# Fitting a minibinder to the ATP synthase epsilon chain

This site on the Clostridiaceae ATP synthase epsilon chain posed two chemical problems at once. Its strands exposed nonpolar side chains, while the neighbouring helices were rich in arginine, so one small protein had to face both a greasy surface and a positively charged one.

Target sequence: MANNIKLSILTPQKTFYVGDVKEIITRTVEGEIGILPNHTDLVAFLTPTETILVEEDGSRKKVFTSTGILNVGESEVSFMCDASEWPDEIDIQRAETAKERAEKRLKTSNNIDVKRAELSLSRALARIKTKND

Starting 92-residue binder: GKELFELPINLGEDEDDDDDVIEVTLPLSAAGTIKLLRKMMSHFKDFVKGVEEASKSKDKKEAEEEIRRIRRRYRAQIEEVVEEIREETRRQ

All structures and outcomes here were computed, and none was confirmed by experiment. Each mutant was made from the best design so far, and only improvements were carried forward.

Mutant 1 combined D18I and F44T. The binder's loop residue D18 had grazed target R105 and R116, while its helical F44 had rested against target L10, T11, P12 and M80. The predicted interaction suffered. I18 grazed target R116 alone, and T44 kept only target M80. Losing the ring was a plausible cause, though the substitutions were not separated.

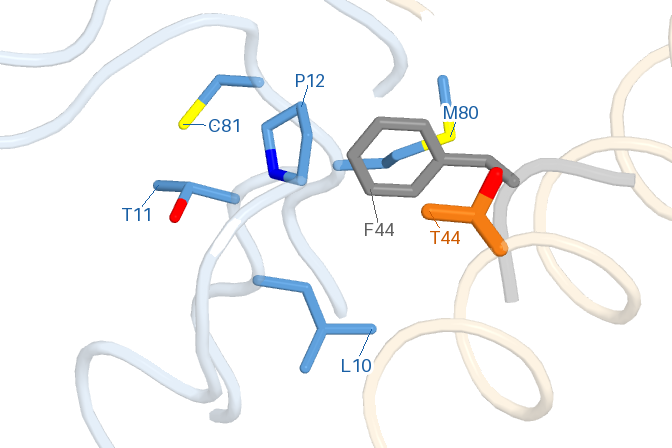
F44T beside target L10, T11, P12, M80 and C81, with the old side chain gray, the new one orange and target residues blue. Throughout, dashed lines are the polar contacts of just the one model drawn; a bond that most other predictions lack is treated as absent in the text.

Mutant 2 carried F44Q alone, replacing the same ring over target L10, T11, P12 and M80. In modelled binding it was far inferior to the starting design. No reliable placement emerged, which suggested that a polar amide could not stand in for phenylalanine on this largely nonpolar patch.

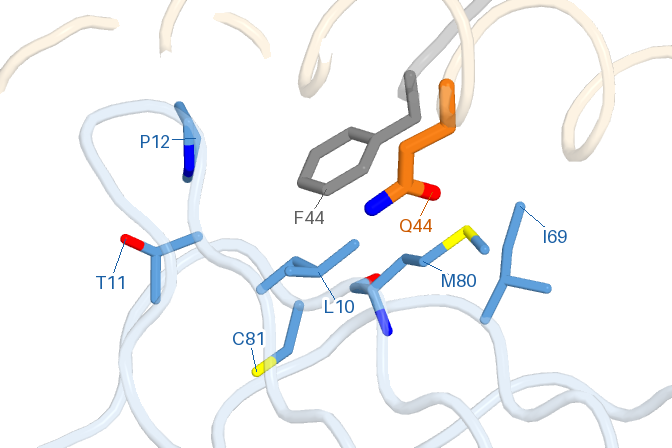
F44Q with target L10, T11, P12, I69, M80 and C81.

Mutant 3 introduced P8I into the binder's first strand, where proline had leaned on target L119. This yielded a tighter predicted binder and was kept. I8 only brushed target T67 and D82, but binder G12 gained a backbone hydrogen bond to target Q13, and binder D18 a salt bridge to target R116. Removing proline may have let the strand and following loop settle better.

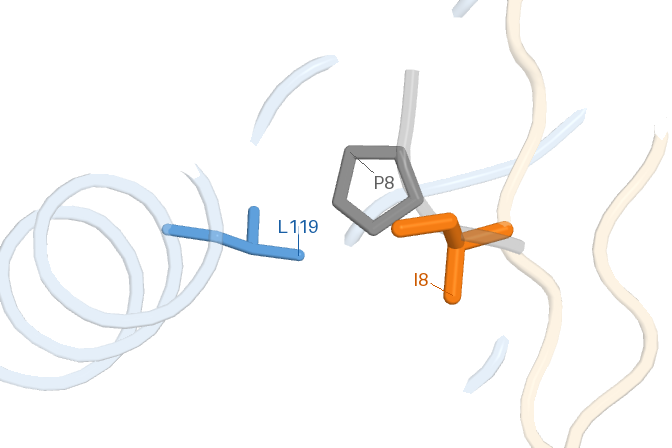
P8I with target L119.

Mutant 4 paired E15D with E52S. Binder E15 had formed salt bridges with target R123 and R127, and binder E52 had touched target K14 and hydrogen-bonded to T15. In silico, affinity fell. The binder shifted, with D15 keeping both bridges and S52 making no lasting contact. Serine was perhaps too short to reach, though either substitution could have contributed.

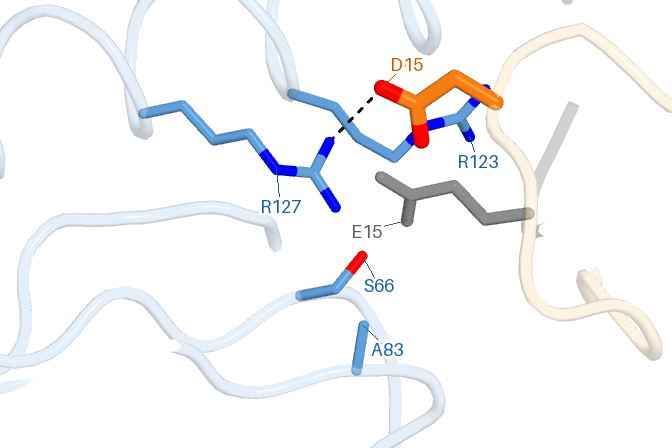
E15D with target S66, A83, R123 and R127.

Mutant 5 carried F5N, removing a first-strand ring that had lain against target F45. What followed was an impairment of predicted binding. N5 found no steady partner, and the binder's backbone hydrogen bonds to target D82 and Q13 disappeared. Aromatic packing had probably helped hold the strand in place.

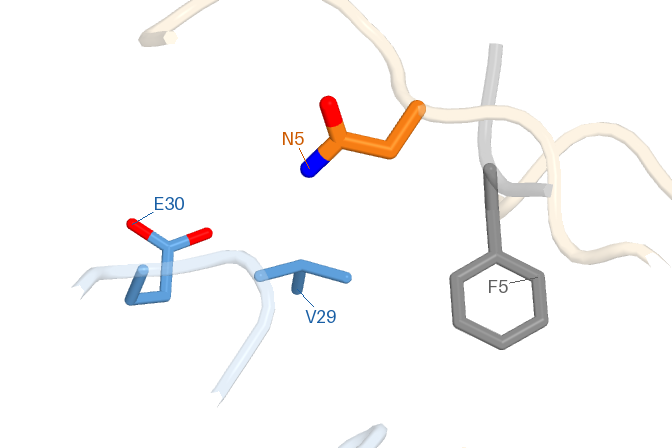
F5N with target V29 and E30, the old binder overlaid on the new pose.

Mutant 6 placed M40I in the binder's helix, where methionine had contacted target I69. The model suggested higher affinity than before, and the substitution was retained. I40 met target M80, and binder N10 gained packing against target D82. A compact, less flexible hydrocarbon may have suited this nonpolar surface better.

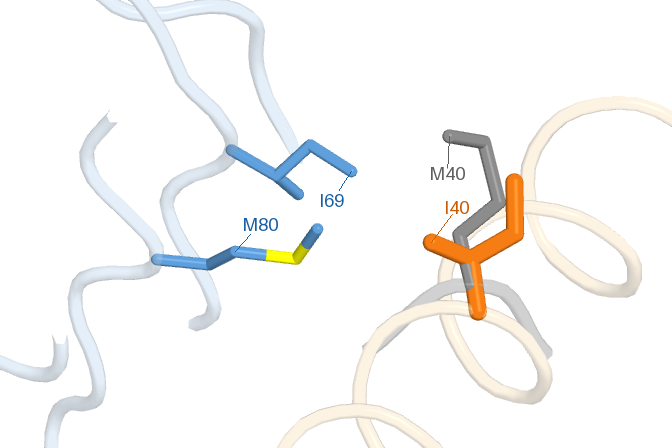
M40I with target I69 and M80.

Mutant 7 combined E15L and E52K. Binder E15 had engaged target S66, A83, R123 and R127, and binder E52 had held target K14 and T15. The computed interaction suffered greatly. In a shifted pose, L15 lay against target R94 and R127, while K52 had no stable contact. The new lysine may have been repelled by target K14, but its effect was not isolated.

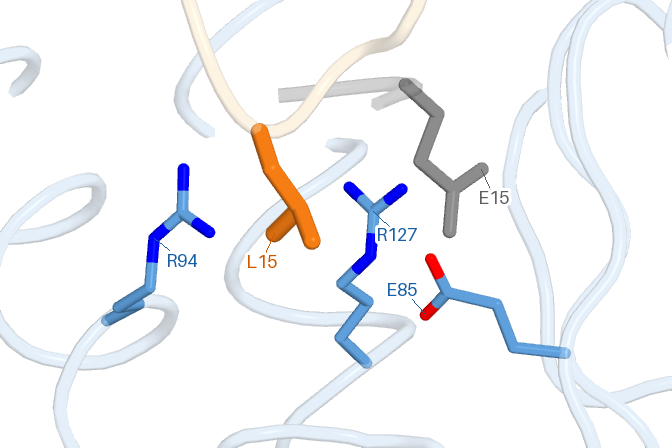
E15L with target E85, R94 and R127, the old binder overlaid on the new pose.

Mutant 8 made the substitution I9Y at a strand position that had only skimmed target M80. Its predicted binding was much poorer than that of the best design so far. Y9 scarcely reached target D82, and the binder's loop lost hydrogen bonds to target Q13 and S66. The bulky ring possibly displaced neighbouring parts of the binder.

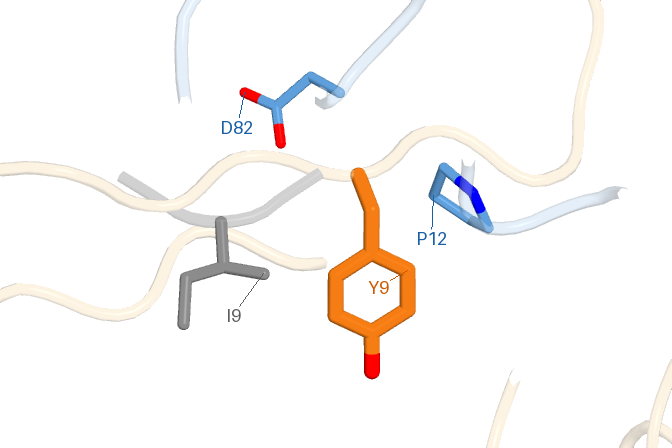
I9Y with target P12 and D82, the old binder overlaid on the new pose.

Mutant 9 joined M41F to F44H. Binder M41 had spanned target I69, N71, S78 and M80, while binder F44 had covered target L10, T11, P12 and M80. The pair yielded a far looser binder in the model. F41 lost target I69, and H44 retained only target M80. Aromatic character alone apparently did not ensure a fit, though the blame could not be apportioned.

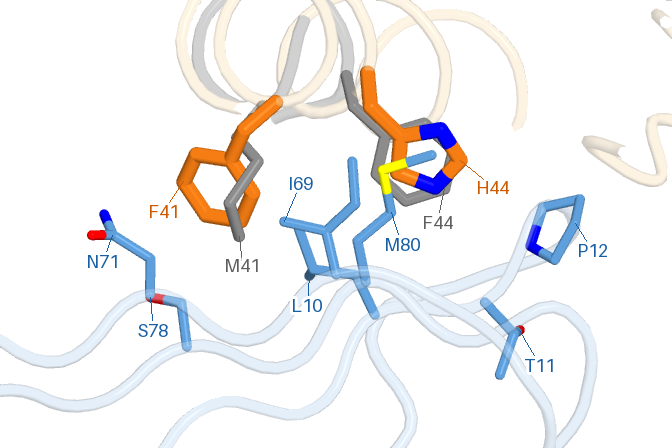
M41F and F44H with target L10, T11, P12, I69, N71, S78 and M80.

Mutant 10 used E13Q to neutralize a binder loop residue in marginal contact with target Q13. Computed affinity dropped. The new glutamine made the same faint contact, so the contacts did not explain the result.

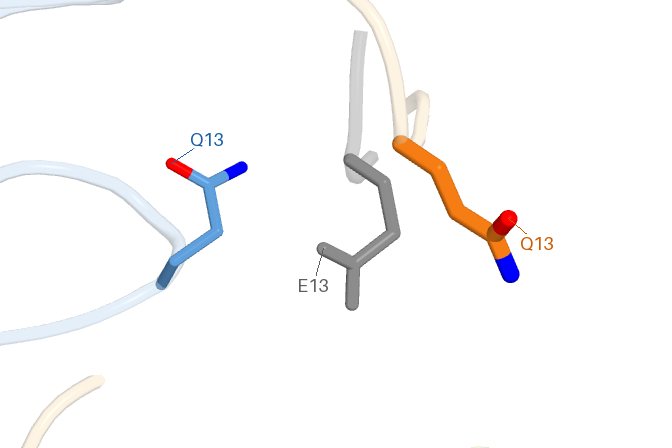
Binder E13Q with target Q13.

Mutant 11 carried M41L, altering the methionine that lay across target I69, N71, S78 and M80. A large impairment of predicted binding followed. L41 kept only target N71 and M80, and binder L37 also lost target I69. Since leucine is hydrophobic too, methionine's unbranched shape and reach seemed to matter.

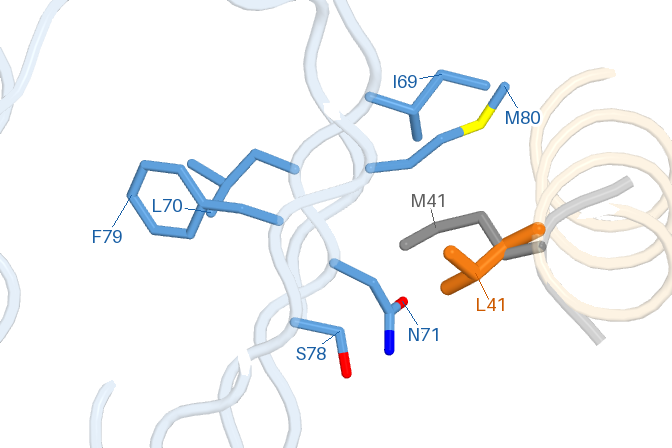
M41L with target I69, L70, N71, S78, F79 and M80.

Mutant 12 introduced N10A, trimming a strand residue that had sat against target D82. The model left affinity lower than before. A10 still touched that aspartate and made a backbone hydrogen bond to it, leaving no clear reason for the decline.

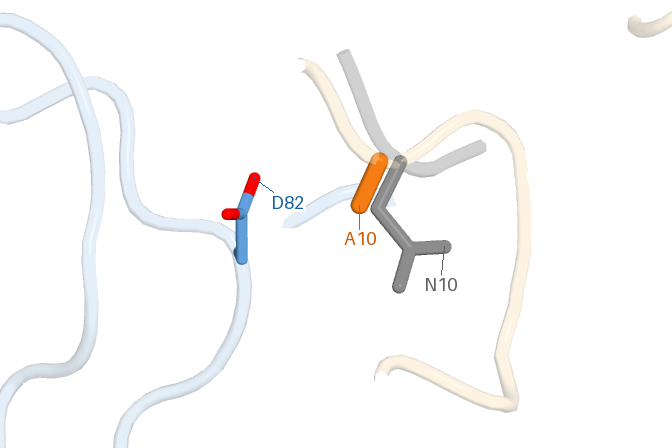
N10A with target D82.

Mutant 13 paired D18G with F44K. Binder D18 had formed a salt bridge with target R116, and binder F44 had covered target L10, T11, P12 and M80. The modelled interaction suffered badly. The binder moved and G18 lost contact, while K44 reached target I69 and M80 and formed a salt bridge with D82. That new ion pair apparently could not offset losing the ring and the acid together.

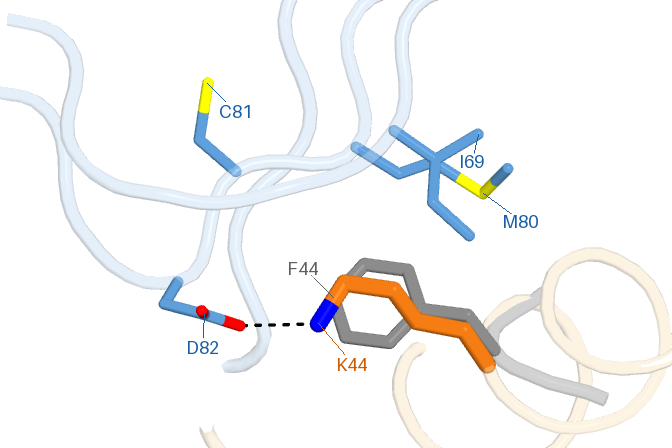
F44K with target I69, M80, C81 and D82, the old binder overlaid on the new pose.

Mutant 14 carried D16E, lengthening a loop acid that had paired with target R123. Predicted binding was about on par with the best design so far, so D16 stayed. E16 preserved the salt bridge and added a hydrogen bond to target S120, whose benefit may have been offset by greater flexibility.

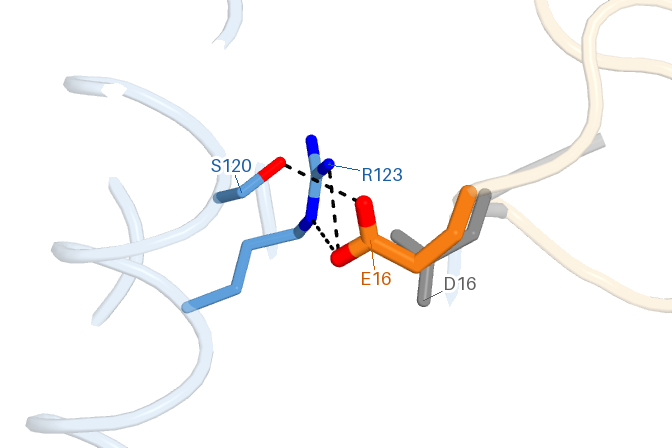
D16E with target S120 and R123.

Mutant 15 reversed a charge with E15R, where glutamate had hydrogen-bonded to target S66, touched A83 and bridged to R123 and R127. This yielded a roughly equivalent predicted binder and was not adopted. R15 merely brushed target D82, and binder D16 and D18 lost their salt bridges too. These ion pairs apparently added little overall, perhaps because forming them costs hydration. By inference, binder E52 was the likelier source of trouble in mutants 4 and 7.

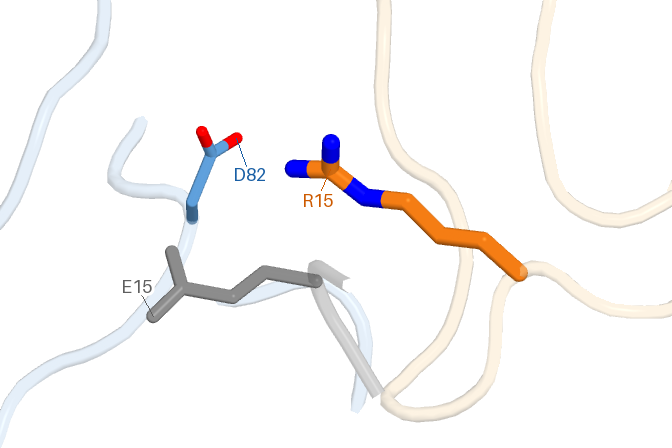
E15R with target D82, the old binder overlaid on the new pose.

Mutant 16 introduced M41Q at the methionine spanning target I69, N71, S78 and M80. In silico, affinity fell sharply. Q41 kept all of these but S78, while binder I40 lost target M80. Glutamine has similar reach, so burying its polar amide was a likely cost.

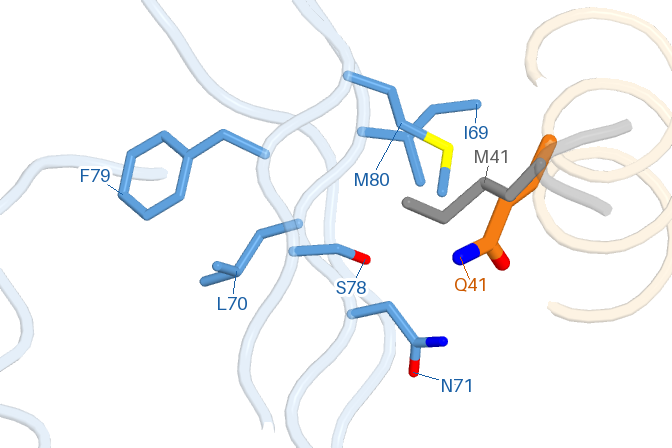
M41Q with target I69, L70, N71, S78, F79 and M80.

Mutant 17 combined D19E and L37A. The binder's loop residue D19 had lacked a steady partner, while its helical L37 had contacted target V43, F45 and I69. Predicted binding was enhanced, and both were kept. E19 remained unengaged, and A37 still met target F45 and I69. Binder I9 now pressed on target M80, and binder L11 gained packing on target P12 and a backbone hydrogen bond to Q13. The smaller alanine may have allowed closer seating, but neither substitution was tested alone.

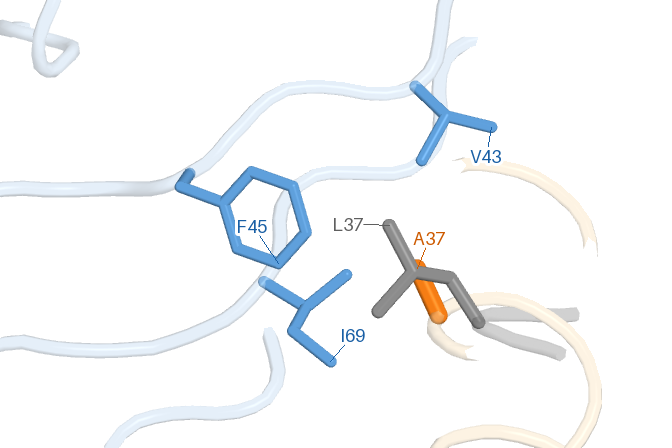
L37A with target V43, F45 and I69.

The best design overall carried P8I, D19E, L37A and M40I. It had a confidently modelled interface and was predicted to bind far better than the start.

Final sequence: GKELFELIINLGEDEDDDEDVIEVTLPLSAAGTIKLARKIMSHFKDFVKGVEEASKSKDKKEAEEEIRRIRRRYRAQIEEVVEEIREETRRQ

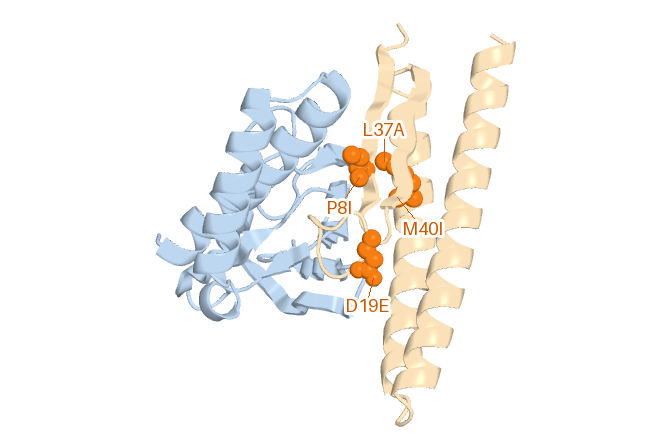
The final complex, with the target pale blue, the binder pale orange and side chains that differ from the start as orange spheres.

The predictions favored a closely fitted nonpolar helix face over the target's strands. The clearest requirements were phenylalanine at binder position 44, covering target L10, T11, P12 and M80, and flexible, hydrophobic methionine at binder position 41, spanning target I69, N71, S78 and M80. Beside them, the model preferred isoleucine at 40 and accepted alanine at 37, the latter alongside D19E. Binder E52 probably helped by hydrogen-bonding to target T15, although it was never changed alone.

On the binder's first strand, the predictions favored F5 against target F45, isoleucine at 8 and 9, and asparagine at 10. In the following loop they preferred glutamate to glutamine at 13, whereas the salt bridges to the target's arginines appeared less important than they looked. The changes to avoid in the binder were polar replacements at 5, 41 or 44, leucine at 41, a bulky ring at 9 and, probably, loss of the glutamate at 52.